# A minibinder against a Chitinophaga acetyltransferase

The target is ribosomal-protein-alanine N-acetyltransferase from Chitinophaga. The site, addressed by a 68-residue minibinder, spans helices and nearby loops, with hydrophobic side chains bordered by charged ones.

Target sequence: MNKLPDIFPQLTTDRLLLEPVTMDMLEDIFFLFTDPHVVRFYHVMPFSTMGKAMELIRHFHKAFREKEGIRWAMILKGSRQVIGTIGLHQFNASNRAAFSFDISSNWWKKGFLTEAMHAVLHYAYQELQLHRIQAEVVNLKSDVTAILDLFGFVKEGQLRDWQRHNDVYGDMHVYALLKNEYRGL

Starting binder sequence: MKKETKMVLFKYKGNDYKALIFPNERTGEGYIAAIFRLDKKDPFKRYKKVAETAAENITLDLILEAID

Structure prediction before any mutation:
Amino acid sequence: MNKLPDIFPQLTTDRLLLEPVTMDMLEDIFFLFTDPHVVRFYHVMPFSTMGKAMELIRHFHKAFREKEGIRWAMILKGSRQVIGTIGLHQFNASNRAAFSFDISSNWWKKGFLTEAMHAVLHYAYQELQLHRIQAEVVNLKSDVTAILDLFGFVKEGQLRDWQRHNDVYGDMHVYALLKNEYRGL
Amino acid sequence: MKKETKMVLFKYKGNDYKALIFPNERTGEGYIAAIFRLDKKDPFKRYKKVAETAAENITLDLILEAID
């Protein structure tokens, strides 16, 4: 069974703590989601208000409580600075989930996302016994997709004109990794 | 539009506090104050959320009442 546990599973890497996103982090979440330079799979309209950041944190808590998703804050061990979020959502009976992240451009390309992905994918395949994890990518930059290749994700399809952003349509690219393809287990 | 977050720093009963005051997105009316206290025991000196209140106008009295 891939049922999320009642107690939020904290994870640790060499340089990161992966902890629940809490209201103590309200400002960190606000800045992370209003900064247009944040690296993520999708183009999103930035939050413009603290109230929307508060509602996002409440959404993460509700999703975990209802076993629909899990979102970790990526926290630097040395400073306790929140540099991003990473998580799984869209859990279903076929033991699959979707993967997404948000990381500050100041911390991009320094190996932090790779560390967090190792921990999250290990947890997903070993503890949750997921069979499939997918990534839905609209922001198809080579450095963004390079991390998917590093972990062995396979491109499975392209949905034309999936997202409209600033009156420009963009394709969504589906990548997936199966449990037996993940080498970090 | 008054959509900006106001930050108020204050001391109360021996503790340092930060209040973030912003429009109530859920109701569309009034404001929310999210109230944080500096955790003196935290070696990273982080603020922890300790209270929240909502009103048409946020006053210091309302903030202090929410803390108590």

All structures and outcomes here reflect a computational prediction of the interface, not a laboratory measurement.

## The binder's strands and the loops near target Thr49

The first candidate changes binder Phe22 to Leu and is strongly disfavored by the calculation relative to the starting design. Phe22, on the second strand, rests against target Leu26, Met50, Gly51 and Met54. With leucine, the binder cannot be placed reliably. Leucine is also hydrophobic, so the ring's size and flat shape probably matter.

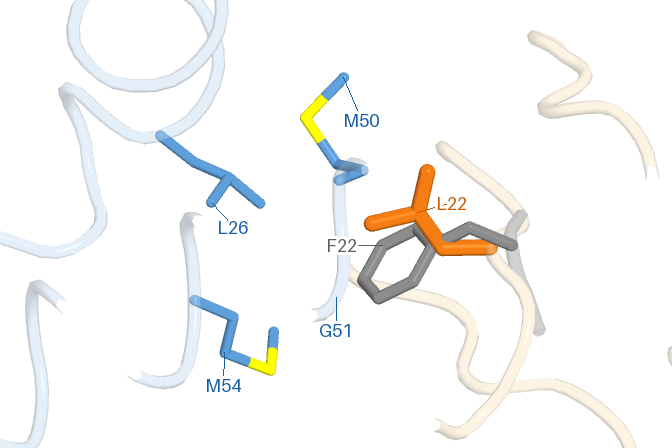
Binder Phe22 to Leu is overlaid on the earlier pose, with the old side chain gray, the new one orange, and target Leu26, Met50, Gly51 and Met54 blue. Throughout, dashed lines are the polar contacts of just the one model drawn; the description keeps to bonds found in a majority of the models.

Changing binder Lys49 to Glu, on the fourth strand, is predicted to weaken binding greatly. The lysine touches target Met23 and makes a backbone hydrogen bond to target Asp24, whereas the variant has no dependable binding position. A negative charge beside Asp24 may be repelled.

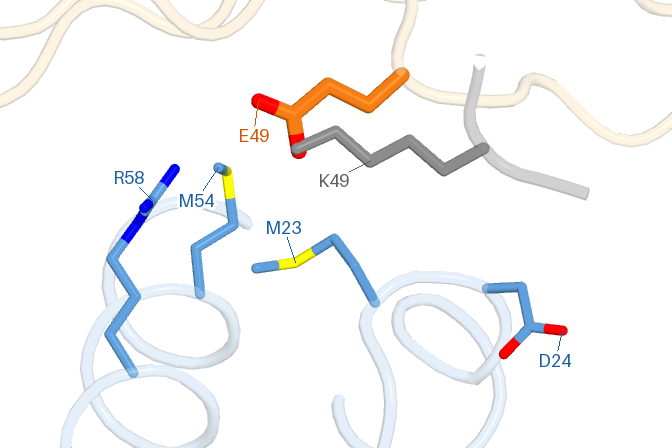
Binder Lys49 to Glu is shown with target Met23, Asp24, Met54 and Arg58.

On the third strand, binder Phe36 to Met leaves predicted binding essentially unchanged. The ring contacts target Leu26, while methionine contacts target Asp24 instead. A flexible nonpolar side chain appears to be an adequate substitute, but the starting design is retained.

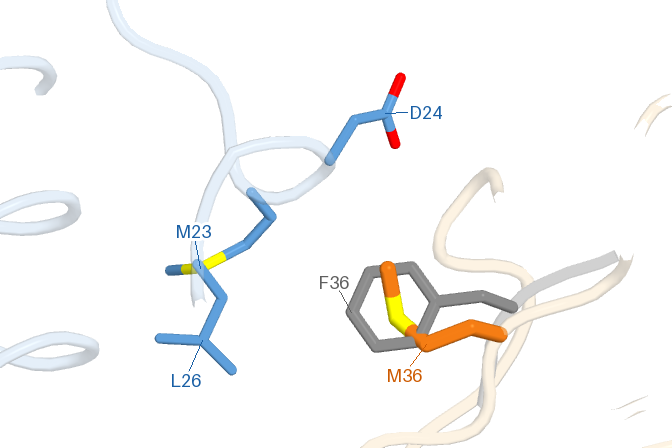
Binder Phe36 to Met is shown with target Met23, Asp24 and Leu26.

The next candidate pairs the binder loop changes Lys3 to Gln and Glu25 to Arg, and is predicted to destabilize the complex severely. Both original residues touch target Thr49. Glu25 also hydrogen-bonds to it and lies against target Gly51 and Lys52. No trustworthy arrangement emerges for the variant. Arginine could lose that bond and repel Lys52, although neither change is tested alone.

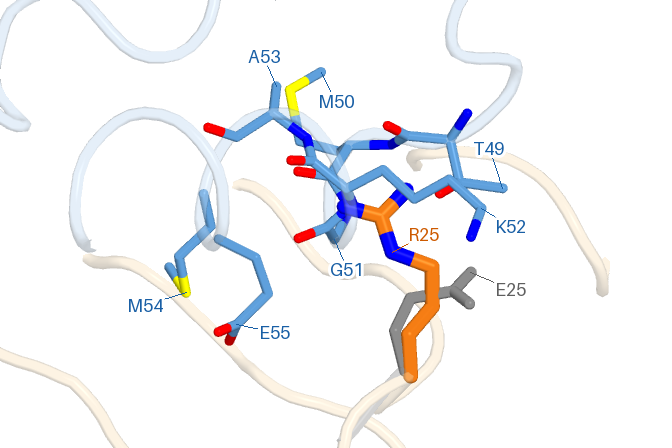
Binder Glu25 to Arg is overlaid on the earlier pose beside target residues Thr49 through Glu55.

Binder Phe36 to Tyr is heavily disfavored by the calculation. Adding just a hydroxyl to the ring that meets target Leu26 leaves the binder's placement uncertain. Since methionine is tolerated, the cost may come from putting a polar group in nonpolar surroundings.

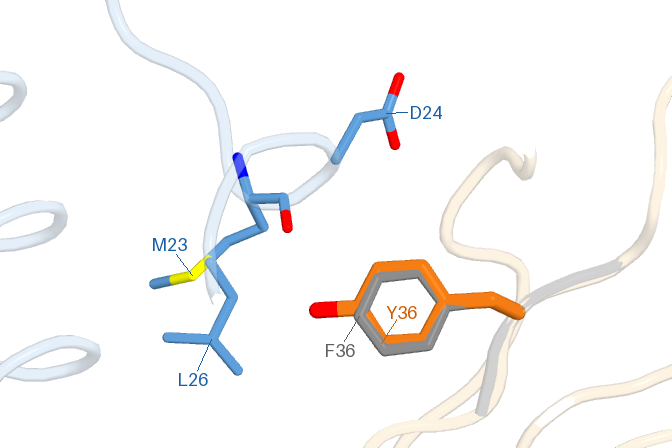
Binder Phe36 to Tyr is overlaid on the earlier pose near target Met23, Asp24 and Leu26.

A large weakening of binding is predicted for binder Phe22 to Met. The ring's fit among target Leu26, Met50, Gly51 and Met54 gives way to a poorly defined complex. Methionine is flexible and presumably lacks the broad, rigid face that this patch accommodates.

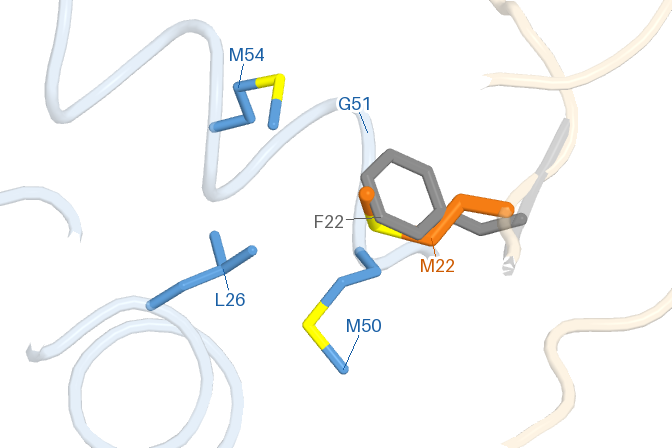
Binder Phe22 to Met is overlaid on the earlier pose with target Leu26, Met50, Gly51 and Met54.

Together, binder Glu25 to Asp and Lys48 to Gly are predicted to destabilize the complex greatly. Originally Glu25 hydrogen-bonds to target Thr49 and Lys48 lies against target Asp24, but the variant's contacts cannot be assigned with confidence. Aspartate shortens the reach at position 25, while glycine removes a side chain and may loosen the fourth strand. Either could be responsible.

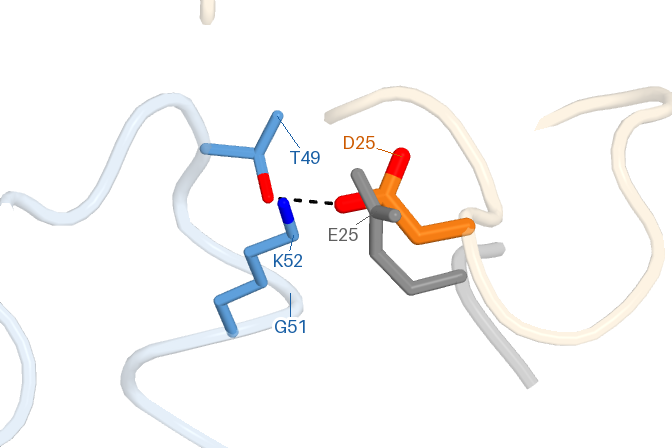
Binder Glu25 to Asp is shown with target Thr49, Gly51 and Lys52.

## The binder's N-terminal loop

The candidate combining binder Lys3 to Asp and Leu64 to Lys is favored by the calculation and becomes the best design so far. Residue 3 shifts its contact from target Thr49 to target Phe30. Residue 64, in the binder's helix, has no persistent target contact before or after. This makes the loop the more obvious source of the gain, but an indirect contribution from the helix cannot be excluded.

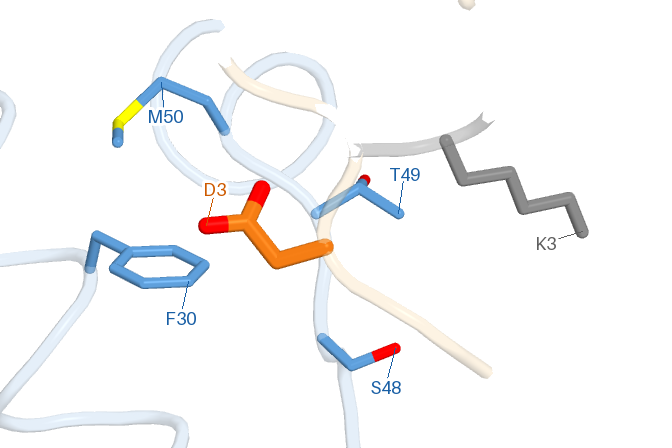
Binder Lys3 to Asp is shown with the old binder overlaid on the new pose, near target Phe30, Ser48, Thr49 and Met50.

Added to that design, binder Glu4 to Gly is predicted to strengthen binding and is carried forward. Neither residue consistently touches the target, but binder Met1 now settles against target Glu27 and Met50. Glycine's backbone freedom may let the chain end turn toward this surface.

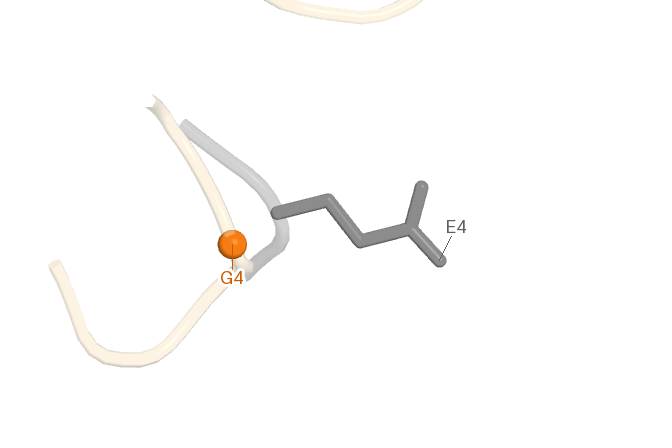
Binder Glu4 to Gly is shown with no target residue close enough to be drawn.

## Contacts around target Leu26 and Thr49

Against the new best design so far, binder Phe36 to Asp is strongly disfavored by the calculation. Here the ring meets target Asp24 and Leu26, and its replacement leaves no reliable docking arrangement. A carboxylate would pair poorly with both the acid and the leucine, in keeping with the apparent preference for nonpolar residues at this position.

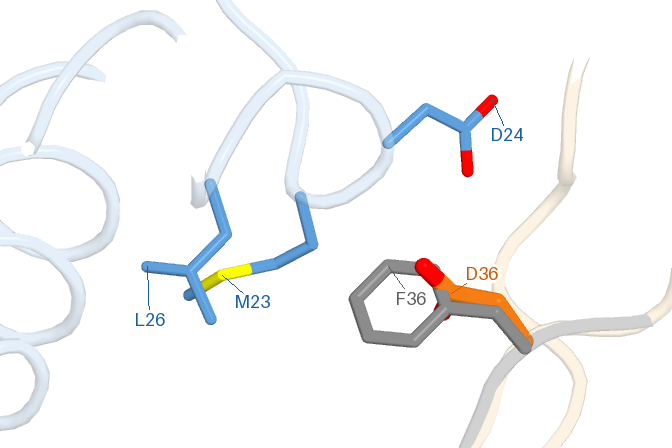
Binder Phe36 to Asp is overlaid on the earlier pose near target Met23, Asp24 and Leu26.

Binder Phe22 to His is predicted to weaken binding sharply. Without the phenyl ring against target Leu26, Met50, Gly51 and Met54, the binder's position is again unresolved. Histidine is flat and aromatic but smaller and more polar, suggesting that a ring alone is insufficient.

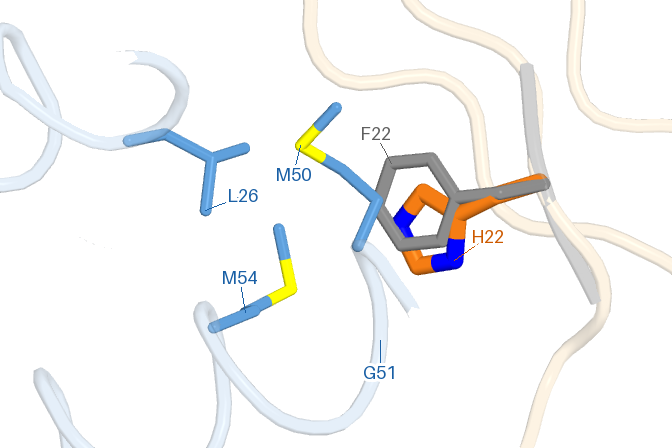
Binder Phe22 to His is overlaid on the earlier pose with target Leu26, Met50, Gly51 and Met54.

Combining binder Asp3 to Gly with Glu25 to Asp is predicted to destabilize the complex. In the best design so far, Asp3 contacts target Phe30 and Thr49 and hydrogen-bonds to the backbone of target Met50. Glycine only grazes target Ser48 and Thr49. Asp25 keeps the hydrogen bond to Thr49 but no longer reaches target Gly51 and Lys52. Binder Met1 also loses target Glu27, and binder Phe22 loses target Leu26. Both shortened side chains plausibly contribute, though their effects cannot be separated.

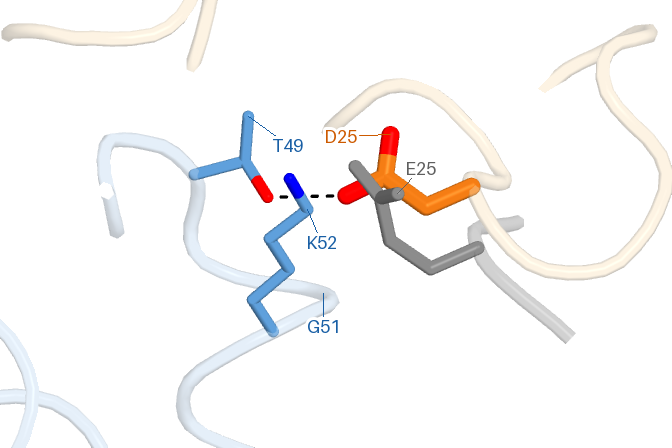
Binder Glu25 to Asp is shown beside target Thr49, Gly51 and Lys52.

## The fourth strand beside target Met23

Binder Lys49 to Tyr is predicted to stabilize the complex and joins the best design so far. Tyrosine preserves the contact with target Met23 and the backbone hydrogen bond to target Asp24. Meanwhile, binder Lys48 loses its contact with Asp24, and binder Glu52 no longer touches target Met54. These contacts do not explain the gain. One possibility is that a neutral ring covers Met23 better without the repulsion suspected for glutamate.

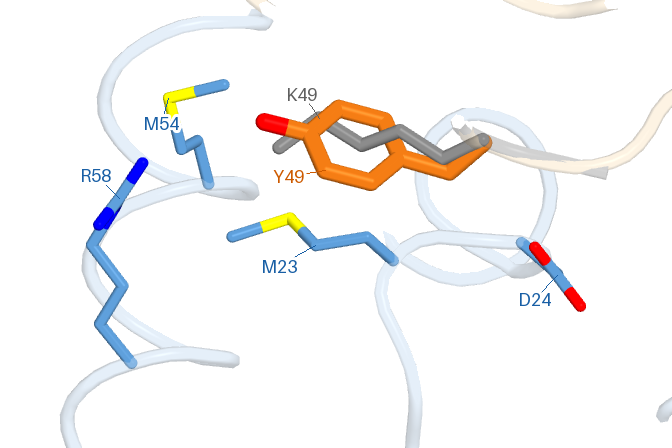
Binder Lys49 to Tyr is shown with target Met23, Asp24, Met54 and Arg58.

## The surface around target Met50

In the design carrying Tyr49, binder Phe22 to Asn is predicted to weaken binding greatly. Asparagine still touches target Met50 and Gly51 but misses Leu26 and Met54. Binder Met1 and Phe44 also lose target Glu27 and Arg80, respectively. New contacts form from binder Arg26 to target Arg58, binder Ala34 to target Met54, and binder Tyr49 to target Asp24. They apparently cannot replace the ring's hydrophobic coverage.

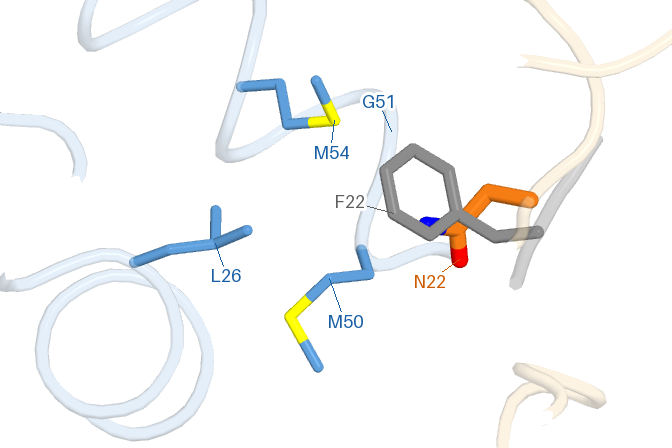
Binder Phe22 to Asn is shown with target Leu26, Met50, Gly51 and Met54.

The calculation disfavors binder Asp3 to Lys combined with Leu20 to Phe. Lysine gives up the aspartate's contacts, including the hydrogen bond to target Met50. On the second strand, Phe20 meets target Glu27 and Met50, just as leucine does. Binder Phe36 and Lys48 gain contact with target Asp24, but binder Phe22 loses target Leu26. The penalty could reflect a released loop, crowding by the new ring, or both.

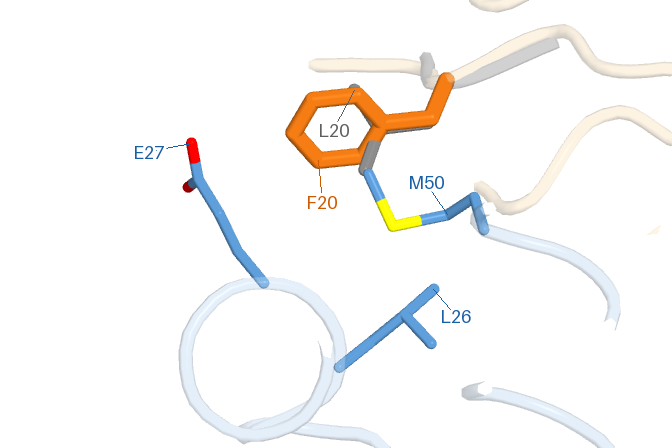
Binder Leu20 to Phe is shown with target Leu26, Glu27 and Met50.

Binder Asp3 to Asn with Phe22 to Tyr is predicted to destabilize the complex severely. Asn3 retains target Phe30 but loses Thr49 and the hydrogen bond to Met50. Tyr22 retains target Met50, Gly51 and Met54 but loses Leu26. Binder Met1, Glu25 and Ile32 lose target Met50, Gly51 and Met54, respectively. Glu25 gains packing against Thr49, and binder Lys48 forms a salt bridge with target Asp24, without compensating. The hydroxyl may disturb the nonpolar patch, but the loop change could matter as well.

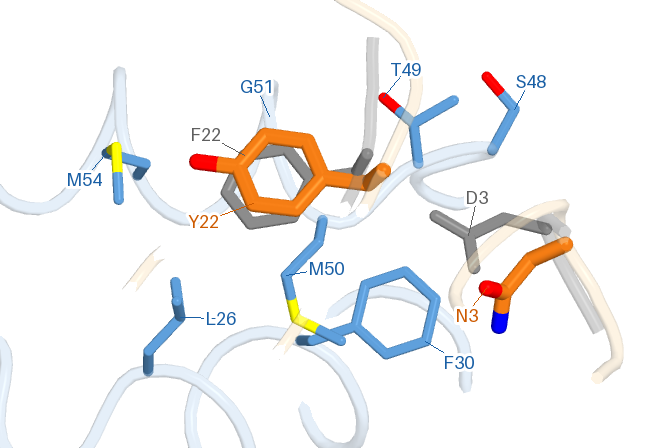
Binder Phe22 to Tyr and Asp3 to Asn are shown with target Leu26, Phe30, Thr49, Met50, Gly51 and Met54.

## The whole interface

The best design overall carries Lys3 to Asp, Glu4 to Gly, Lys49 to Tyr and Leu64 to Lys. The calculation strongly favors it over the starting design, and its interface is predicted with confidence.

Final binder sequence: MKDGTKMVLFKYKGNDYKALIFPNERTGEGYIAAIFRLDKKDPFKRYKYVAETAAENITLDLIKEAID

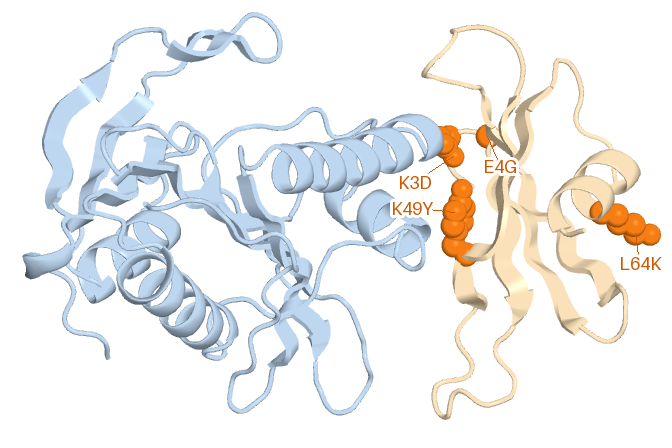
The final complex shows the target in pale blue, the binder in pale orange, and side chains differing from the start as orange spheres.

The predictions favor phenylalanine at binder position 22, covering target Leu26, Met50, Gly51 and Met54. Binder Leu20 and Ile32 add nonpolar contacts nearby, and position 36 accepts phenylalanine or methionine. Along the fourth strand, tyrosine is preferred at position 49, beside target Met23.

In the binder's loops, the favored design has a flexible Gly4, with Met1 reaching the target. Asp3 hydrogen-bonds to the backbone of target Met50 and Glu25 to target Thr49, although support for these acids comes only from paired changes. Salt bridges from binder Lys18, Arg26 and Glu52 to target Glu27, Glu55 and Arg58, respectively, are modelled but not tested by any change.

The predictions argue against smaller, more flexible or more polar residues at binder position 22, polar groups at position 36, and glutamate at position 49. More tentatively, they discourage replacing Asp3, shortening Glu25 or reversing its charge.